Interviewer: The target is a nuclear transport factor 2 family protein from Amycolatopsis: MAHEELIDLEQQGWQALMATPAAARKFYDSVFDDRVVVLLSDLPPIRARDEALDALCGAVWEEFRLHGLRCVQVSEGTGVVRYSIAATRSALPYSAQVSSVYARRAGGWKLTFHQRTRR

The starting nanobody, numbered sequentially along its chain, is: QVQLQESGGGLVQAGGSLRLSCAASGRSGSLLTVGWFRQAPGKEREFVAAVLIRSGSTYYADSVKGRFTISRDNAKNTVFLQMNSLKPEDTAVYYCAGIRGLTRRFGTEEFDYWGKGTQVTVSS

Folding the sequences together gives this model.
Amino acid sequence: MAHEELIDLEQQGWQALMATPAAARKFYDSVFDDRVVVLLSDLPPIRARDEALDALCGAVWEEFRLHGLRCVQVSEGTGVVRYSIAATRSALPYSAQVSSVYARRAGGWKLTFHQRTRR
Amino acid sequence: QVQLQESGGGLVQAGGSLRLSCAASGRSGSLLTVGWFRQAPGKEREFVAAVLIRSGSTYYADSVKGRFTISRDNAKNTVFLQMNSLKPEDTAVYYCAGIRGLTRRFGTEEFDYWGKGTQVTVSS
């Protein structure tokens, strides 16, 4: 099912963020669409690929939990994964609502939009 | 949306073995950590073992290391607990639990999904 693939991709991202900065960068570089947009709380939209990689792929995360994980397929080639996350980085708690939009391309599903709204 | 069902409990003599199964259904493919907990009468529910579904990494409480083995069959969405060299102190209701995430702490508060439990009784 397409929604299972998108949910798996989203989880793979968080697993990579827990592994190493290099693993995270490799994962997001492979799934970013050419025109990806990243929105993080308190920052302007990030449209440059390397800036988006730098913003997402910093210090590793220590643990995470996804709540309310849902996928809505807007069309055959477009899906939205939405959830809340509770996680830990540098011994500090983090929580946010997350939306990720994936589009089907020749090379597979690509992340076109990723937003984290910190709580 | 995720259902966990334990099976394989029963009565066994000390020194014997049992194999517990935890079958996951519903949207269970998103579980990343599955574990076993147990609760003896009058005691708090305690951690026994956990497996990280994608990596296969395993974790055990000190009281069961070397005697219990947790394993998985990802094709069937099933996690097993092989319990060898059972002692009367292992008598408890055993619960399967799961979360959609990874954690370094295996307290009951970290797990969102729980089965109904299966009784294991070890007679001396």

Designer: Every structure and effect here comes from a prediction model, with no binding measured.

Interviewer: What happens with the nanobody's Ser30→Gly in CDR1, plus Thr103→Gly and Arg104→Leu in CDR3?

Designer: That mutant is expected to be a much weaker binder than the starting design. Ser30's backbone originally hydrogen-bonds to the target's Gln11, while Thr103 and the backbone of Arg104 hydrogen-bond to its Glu63. Arg104 also rests against the target's Glu62. The mutant has no reliable pose. Two new glycines may loosen the loops, but no single mutation can be blamed.

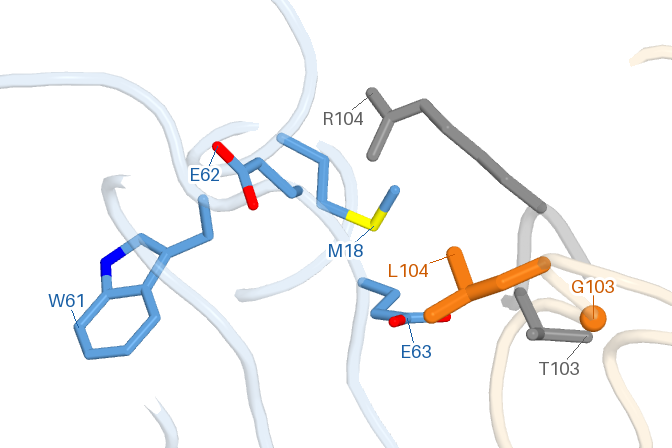
Arg104→Leu and Thr103→Gly overlaid on the earlier pose near the target's Met18, Trp61, Glu62 and Glu63, with old side chains gray, new ones orange and target residues blue. In every panel, a dashed line is a polar contact in that particular model; a bond that most other predictions lack is treated as absent in the text.

Interviewer: And Glu110→Asp, in CDR3?

Designer: A much weaker binder is expected. Glu110 sits near the target's Glu63, another negative charge. Aspartate keeps that charge on a shorter side chain, and the model cannot place the mutant with confidence. The contacts don't explain so large a drop.

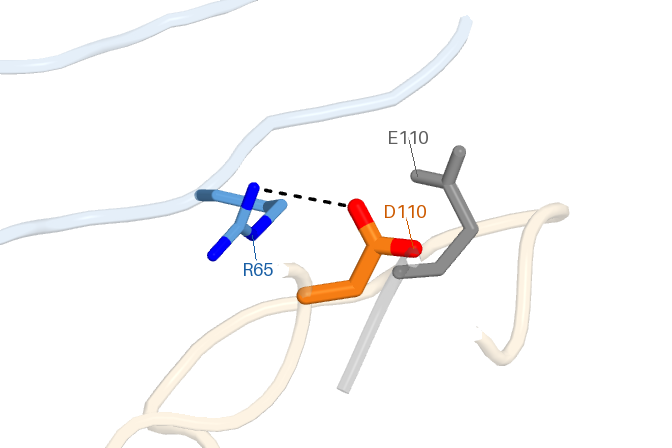
Glu110→Asp beside the target's Arg65.

Interviewer: What about Arg100→Tyr, in the same loop?

Designer: It is expected to bind more weakly. Arg100 forms a backbone-to-backbone hydrogen bond with the target's Leu66, in a strand, and lies against its Leu69. Tyrosine could in principle do both, but no trustworthy pose emerges to show what changes.

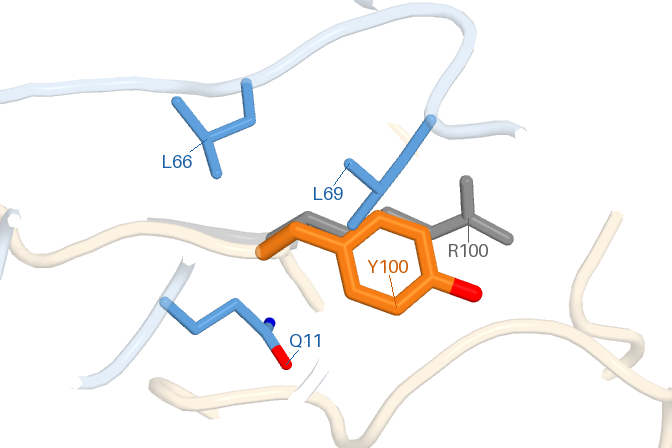
Arg100→Tyr with the target's Gln11, Leu66 and Leu69.

Interviewer: Suppose we combine Leu32→Ile in CDR1 with Thr103→Ile and Arg105→Phe in CDR3.

Designer: Then we expect a far weaker binder. Leu32 touches the target's Gln11 and Phe64, and both Thr103 and Arg105 engage its Glu63, by a hydrogen bond and a salt bridge respectively. The new placement is uncertain. Surrounding a carboxylate with hydrophobic side chains is a plausible cost, though the mutations aren't tested separately.

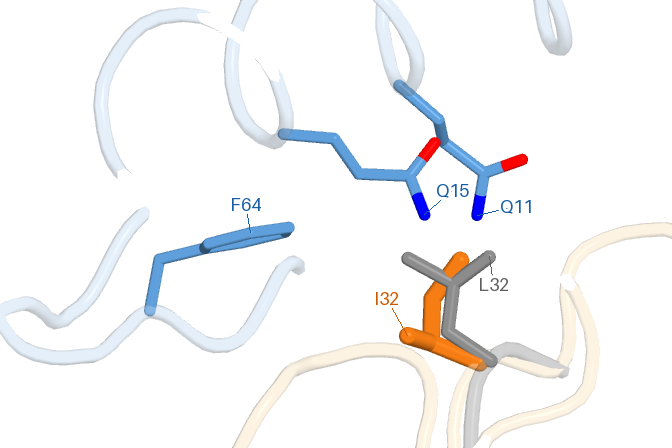
Leu32→Ile overlaid on the earlier pose, near the target's Gln11, Gln15 and Phe64.

Interviewer: How do Gly29→Ser in CDR1, and Gly101→Tyr and Leu102→Ala in CDR3, fare together?

Designer: Predicted binding is much weaker. Gly29 has no lasting contact, and Gly101 only grazes the target's Phe64 and Arg65. Leu102, however, nestles against the target's Met18 and Phe64 and pairs with Phe64's backbone. Alanine may leave a gap and tyrosine may crowd the strand, but there is no dependable pose to check.

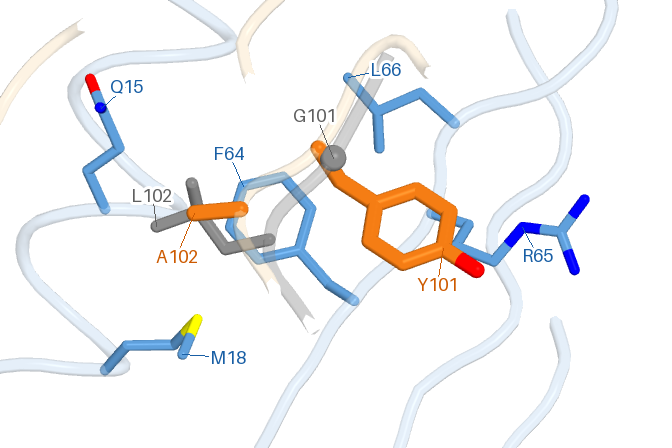
Gly101→Tyr and Leu102→Ala overlaid on the earlier pose, with the target's Gln15, Met18, Phe64, Arg65 and Leu66.

Interviewer: What of Leu32→Pro, Arg100→Tyr and Leu102→Asn?

Designer: This one is expected to bind about as well as the starting design, which remains the running best. The pose shifts. Tyr100 keeps the backbone bond to Leu66 and spreads across the target's Ile7, Gln11, Leu66 and Leu69. Asn102 retains leucine's contacts and adds a hydrogen bond to the target's Gln15. Those gains may be offset, since Pro32 no longer reaches Phe64 and the nanobody's Arg54, in CDR2, loses its salt bridge to the target's Asp8.

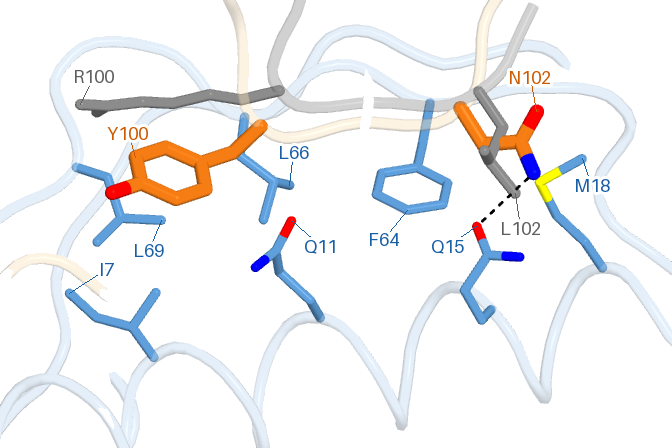
Arg100→Tyr and Leu102→Asn among the target's Ile7, Gln11, Gln15, Met18, Phe64, Leu66 and Leu69.

Interviewer: And Leu102→Asn by itself?

Designer: Alone, it is expected to make a much weaker binder, and the model settles on no convincing pose. Leucine suits the greasy surface of Met18 and Phe64. A polar amide may be tolerated there only when neighbouring changes position it to reach Gln15.

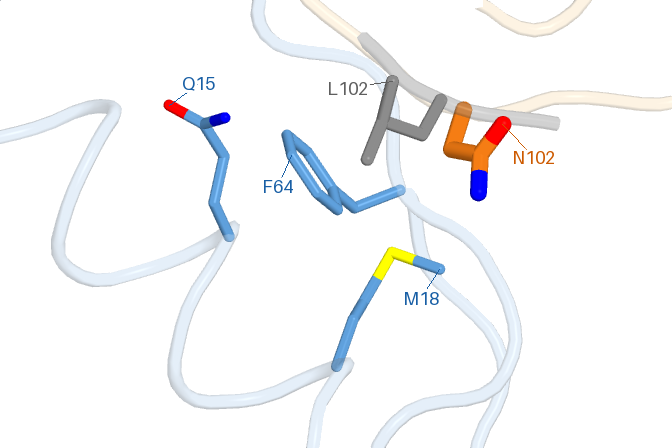
Leu102→Asn with the target's Gln15, Met18 and Phe64.

Interviewer: What does Ile99→Val do, in CDR3?

Designer: It sharply weakens predicted binding. Ile99 has no persistent contact with the target in the starting design, and the valine mutant cannot be placed reliably. The missing methyl group might help support the loop, but the contacts offer no explanation.

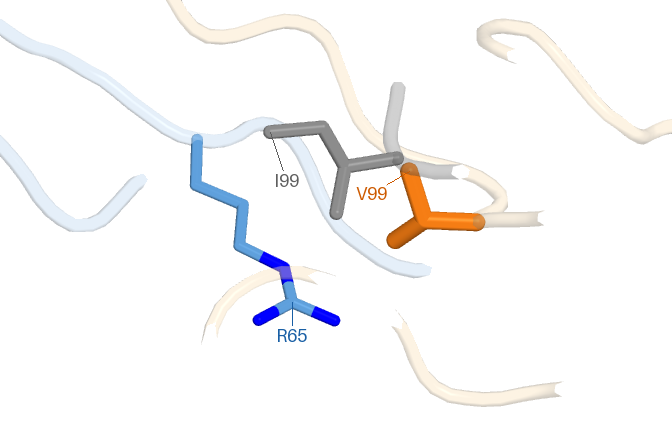
Ile99→Val near the target's Arg65.

Interviewer: What if Arg100→Tyr, Leu102→Asn and Glu110→Asp come together?

Designer: The mutant is expected to be a much stronger binder, and it becomes the running best. In a shifted pose, Tyr100 covers the target's Ile7, Gln11, Leu66 and Leu69, and Asn102 hydrogen-bonds to Gln15 while lying against Met18 and Phe64. Both keep their backbone bonds to the strand. Where Glu110 faced a like charge, Asp110 forms a salt bridge with the target's Arg65. The nanobody also gains backbone hydrogen bonds from Ser30 and Gly101, though it gives up the Arg54 salt bridge and Leu32's contact with Phe64.

Each of these mutations lowers predicted binding alone, so they appear to depend on one another, perhaps by jointly favoring the new pose.

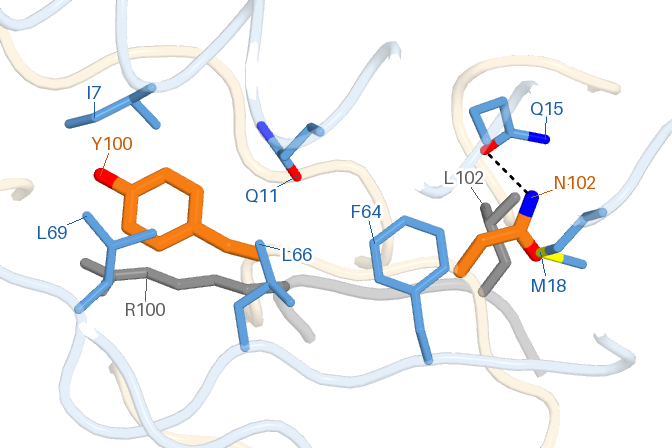
Arg100→Tyr and Leu102→Asn with the target's Ile7, Gln11, Gln15, Met18, Phe64, Leu66 and Leu69.

Interviewer: On that background, what about Arg27→Lys in CDR1, with Asp112→Trp and Tyr113→Gly in CDR3?

Designer: They are expected to give a much weaker binder than the running best. Arg27 only brushes the target's N-terminus, and Tyr113 its Leu69. Asp112 does more, hydrogen-bonding to the target's His67 and the backbone of Gly68. No firm pose is found. Losing those bonds to a bulky tryptophan is a likely contributor, though it isn't isolated.

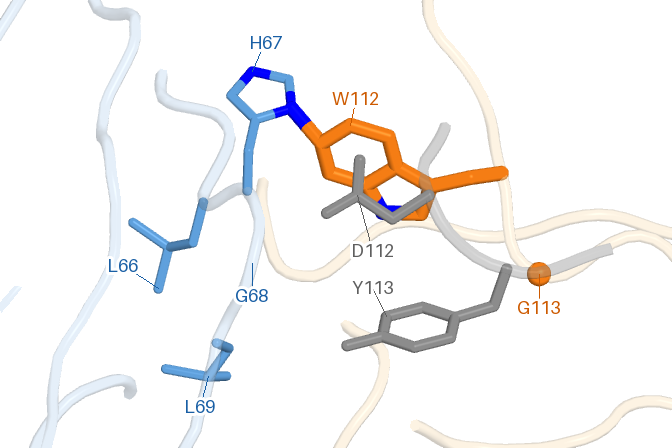
Asp112→Trp and Tyr113→Gly beside the target's Leu66, His67, Gly68 and Leu69.

Interviewer: How about Gly29→Val, in CDR1?

Designer: A stronger binder is expected, and this is the new running best. Gly29 skims the target's Glu4, Ile7 and Asp8, while Val29 makes no steady contact at all. Its neighbours rearrange along that helix: Arg27 meets Ile7, Ser28's backbone hydrogen-bonds to Glu4, and Leu31 settles against Asp8. Ser30 loses its backbone bonds to Asp8 and Gln11, and Leu32 leaves Gln11. Valine restricts the backbone more than glycine, so it probably acts by reshaping the loop.

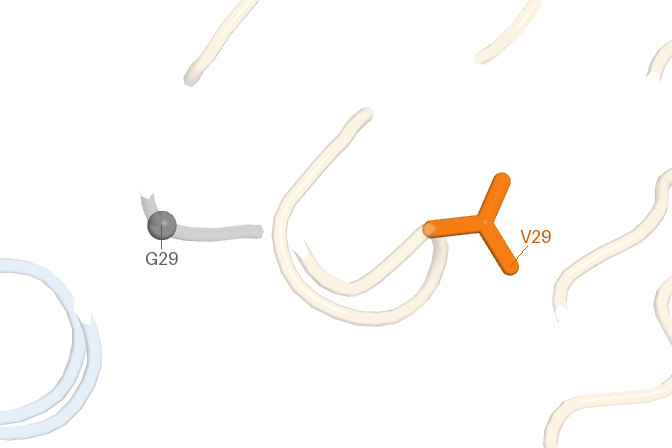
Gly29→Val with the old binder overlaid on the new pose, and no target residue close enough to draw.

Interviewer: And next door, Ser28→Thr?

Designer: That is expected to be a far weaker binder than the running best. The backbone bond to the target's Glu4 disappears, and Thr28 finds no stable replacement. The nanobody's Arg27 also comes off Ile7, and its Ile53 off Gln11, although Tyr100 gains contact with Gln11 and Arg105 with Arg65. Since the lost bond belongs to the backbone, threonine's branch probably disturbs the loop's shape.

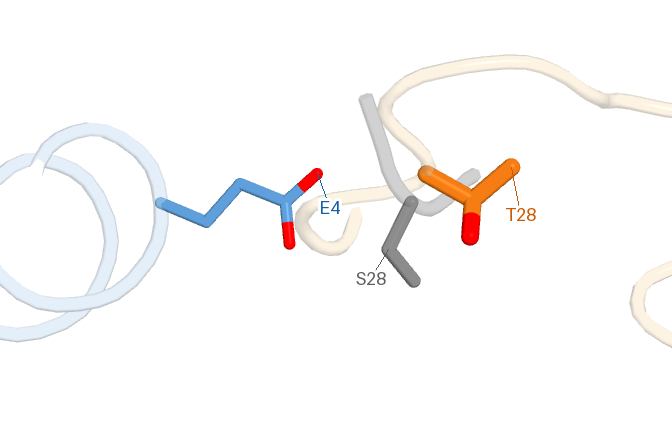
Ser28→Thr with the target's Glu4.

Interviewer: What happens with Ser28→Ile, Arg54→Tyr and Tyr100→Trp?

Designer: Expected binding falls steeply, and the pose becomes uncertain. Isoleucine is branched like threonine and may likewise upset the bond to Glu4. Arg54 has its salt bridge to the target's Asp8 again in the running best, and tyrosine cannot supply that charge. Tryptophan may be too large for Tyr100's place among Ile7, Leu66 and Leu69. Any of these could contribute.

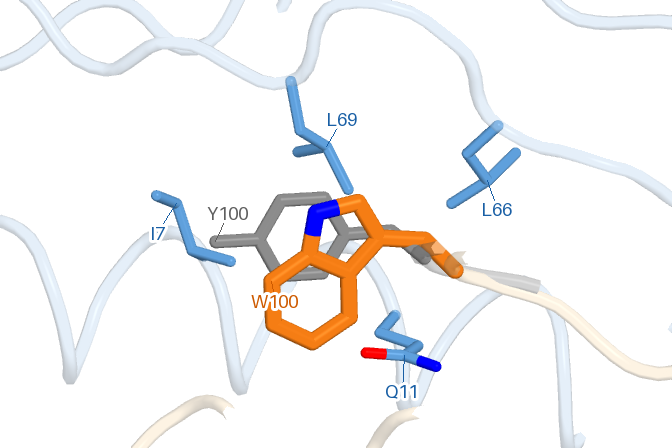
Tyr100→Trp with the target's Ile7, Gln11, Leu66 and Leu69.

Interviewer: And Arg54→Gln, Asn102→Thr and Thr103→Glu?

Designer: This combination is expected to be a much weaker binder, with no credible pose. Glutamine removes the charge that pairs with Asp8, and threonine may not reach Gln15 as Asn102 does. Glu103 would put a negative charge where Thr103 hydrogen-bonds to the target's Glu63. Their individual shares are unknown.

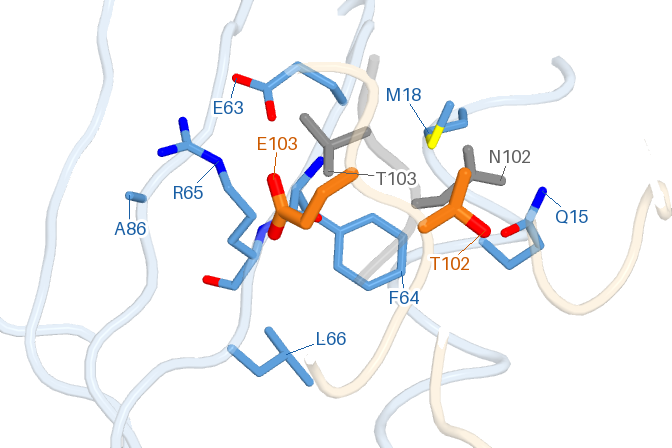
Asn102→Thr and Thr103→Glu overlaid on the earlier pose, near the target's Gln15, Met18, Glu63, Phe64, Arg65 and Leu66.

Interviewer: What about Ile99→Glu?

Designer: Here we expect a far weaker binder. In the running best, Ile99 lies against the target's Arg65 and His67. Glutamate might seem a good partner for them, yet the model cannot dock the mutant confidently. Given the valine result, isoleucine's particular shape may matter for supporting CDR3.

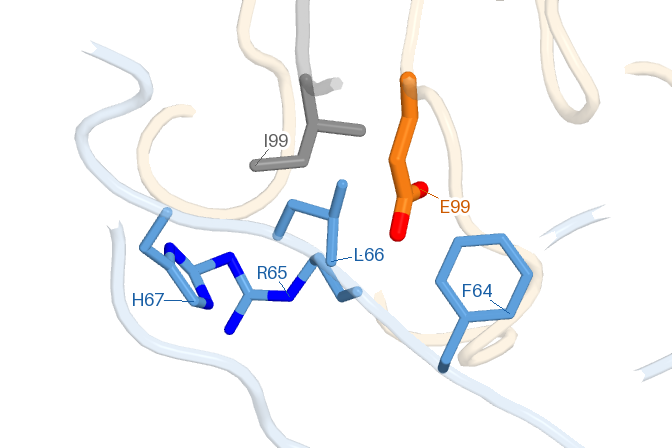
Ile99→Glu with the target's Phe64, Arg65, Leu66 and His67.

Interviewer: Which design is best overall?

Designer: The one carrying Gly29→Val, Arg100→Tyr, Leu102→Asn and Glu110→Asp. Its interface is confidently modelled, and it is expected to be a much stronger binder than the starting design.

Its sequence is: QVQLQESGGGLVQAGGSLRLSCAASGRSVSLLTVGWFRQAPGKEREFVAAVLIRSGSTYYADSVKGRFTISRDNAKNTVFLQMNSLKPEDTAVYYCAGIYGNTRRFGTEDFDYWGKGTQVTVSS

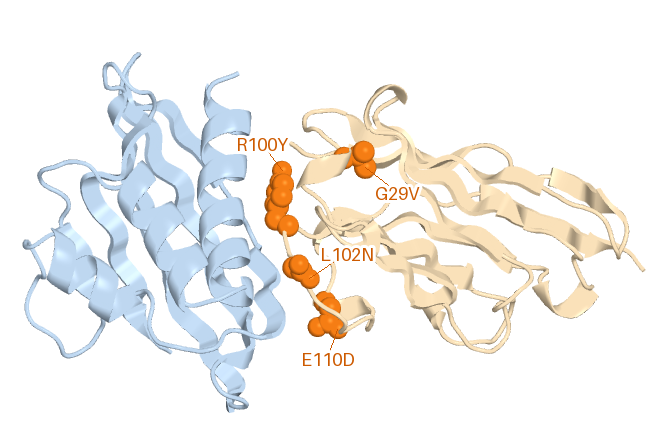
The whole final complex, with the target pale blue, the binder pale orange and side chains that differ from the start as orange spheres.

Interviewer: So what does this target want from a binder?

Designer: The predictions favor a CDR3 that pairs its backbone with the target's Phe64 and Leu66. On the nanobody, they favor tyrosine at 100 over the hydrophobic patch, asparagine at 102 reaching Gln15, and aspartate at 110 facing Arg65, all introduced together. Around these, they favor keeping Ile99 against Arg65 and His67, Thr103 as a hydrogen-bond partner for Glu63, and Asp112 for His67 and Gly68. Along the target's helix, they favor a positive Arg54 opposite Asp8 and a CDR1 with a small serine at 28 and valine at 29.

They disfavor branching at 28 and shrinking or charging position 99. Less certainly, because those mutations come in groups, they disfavor hydrophobic or acidic residues beside Glu63 and tryptophan at 100 or 112.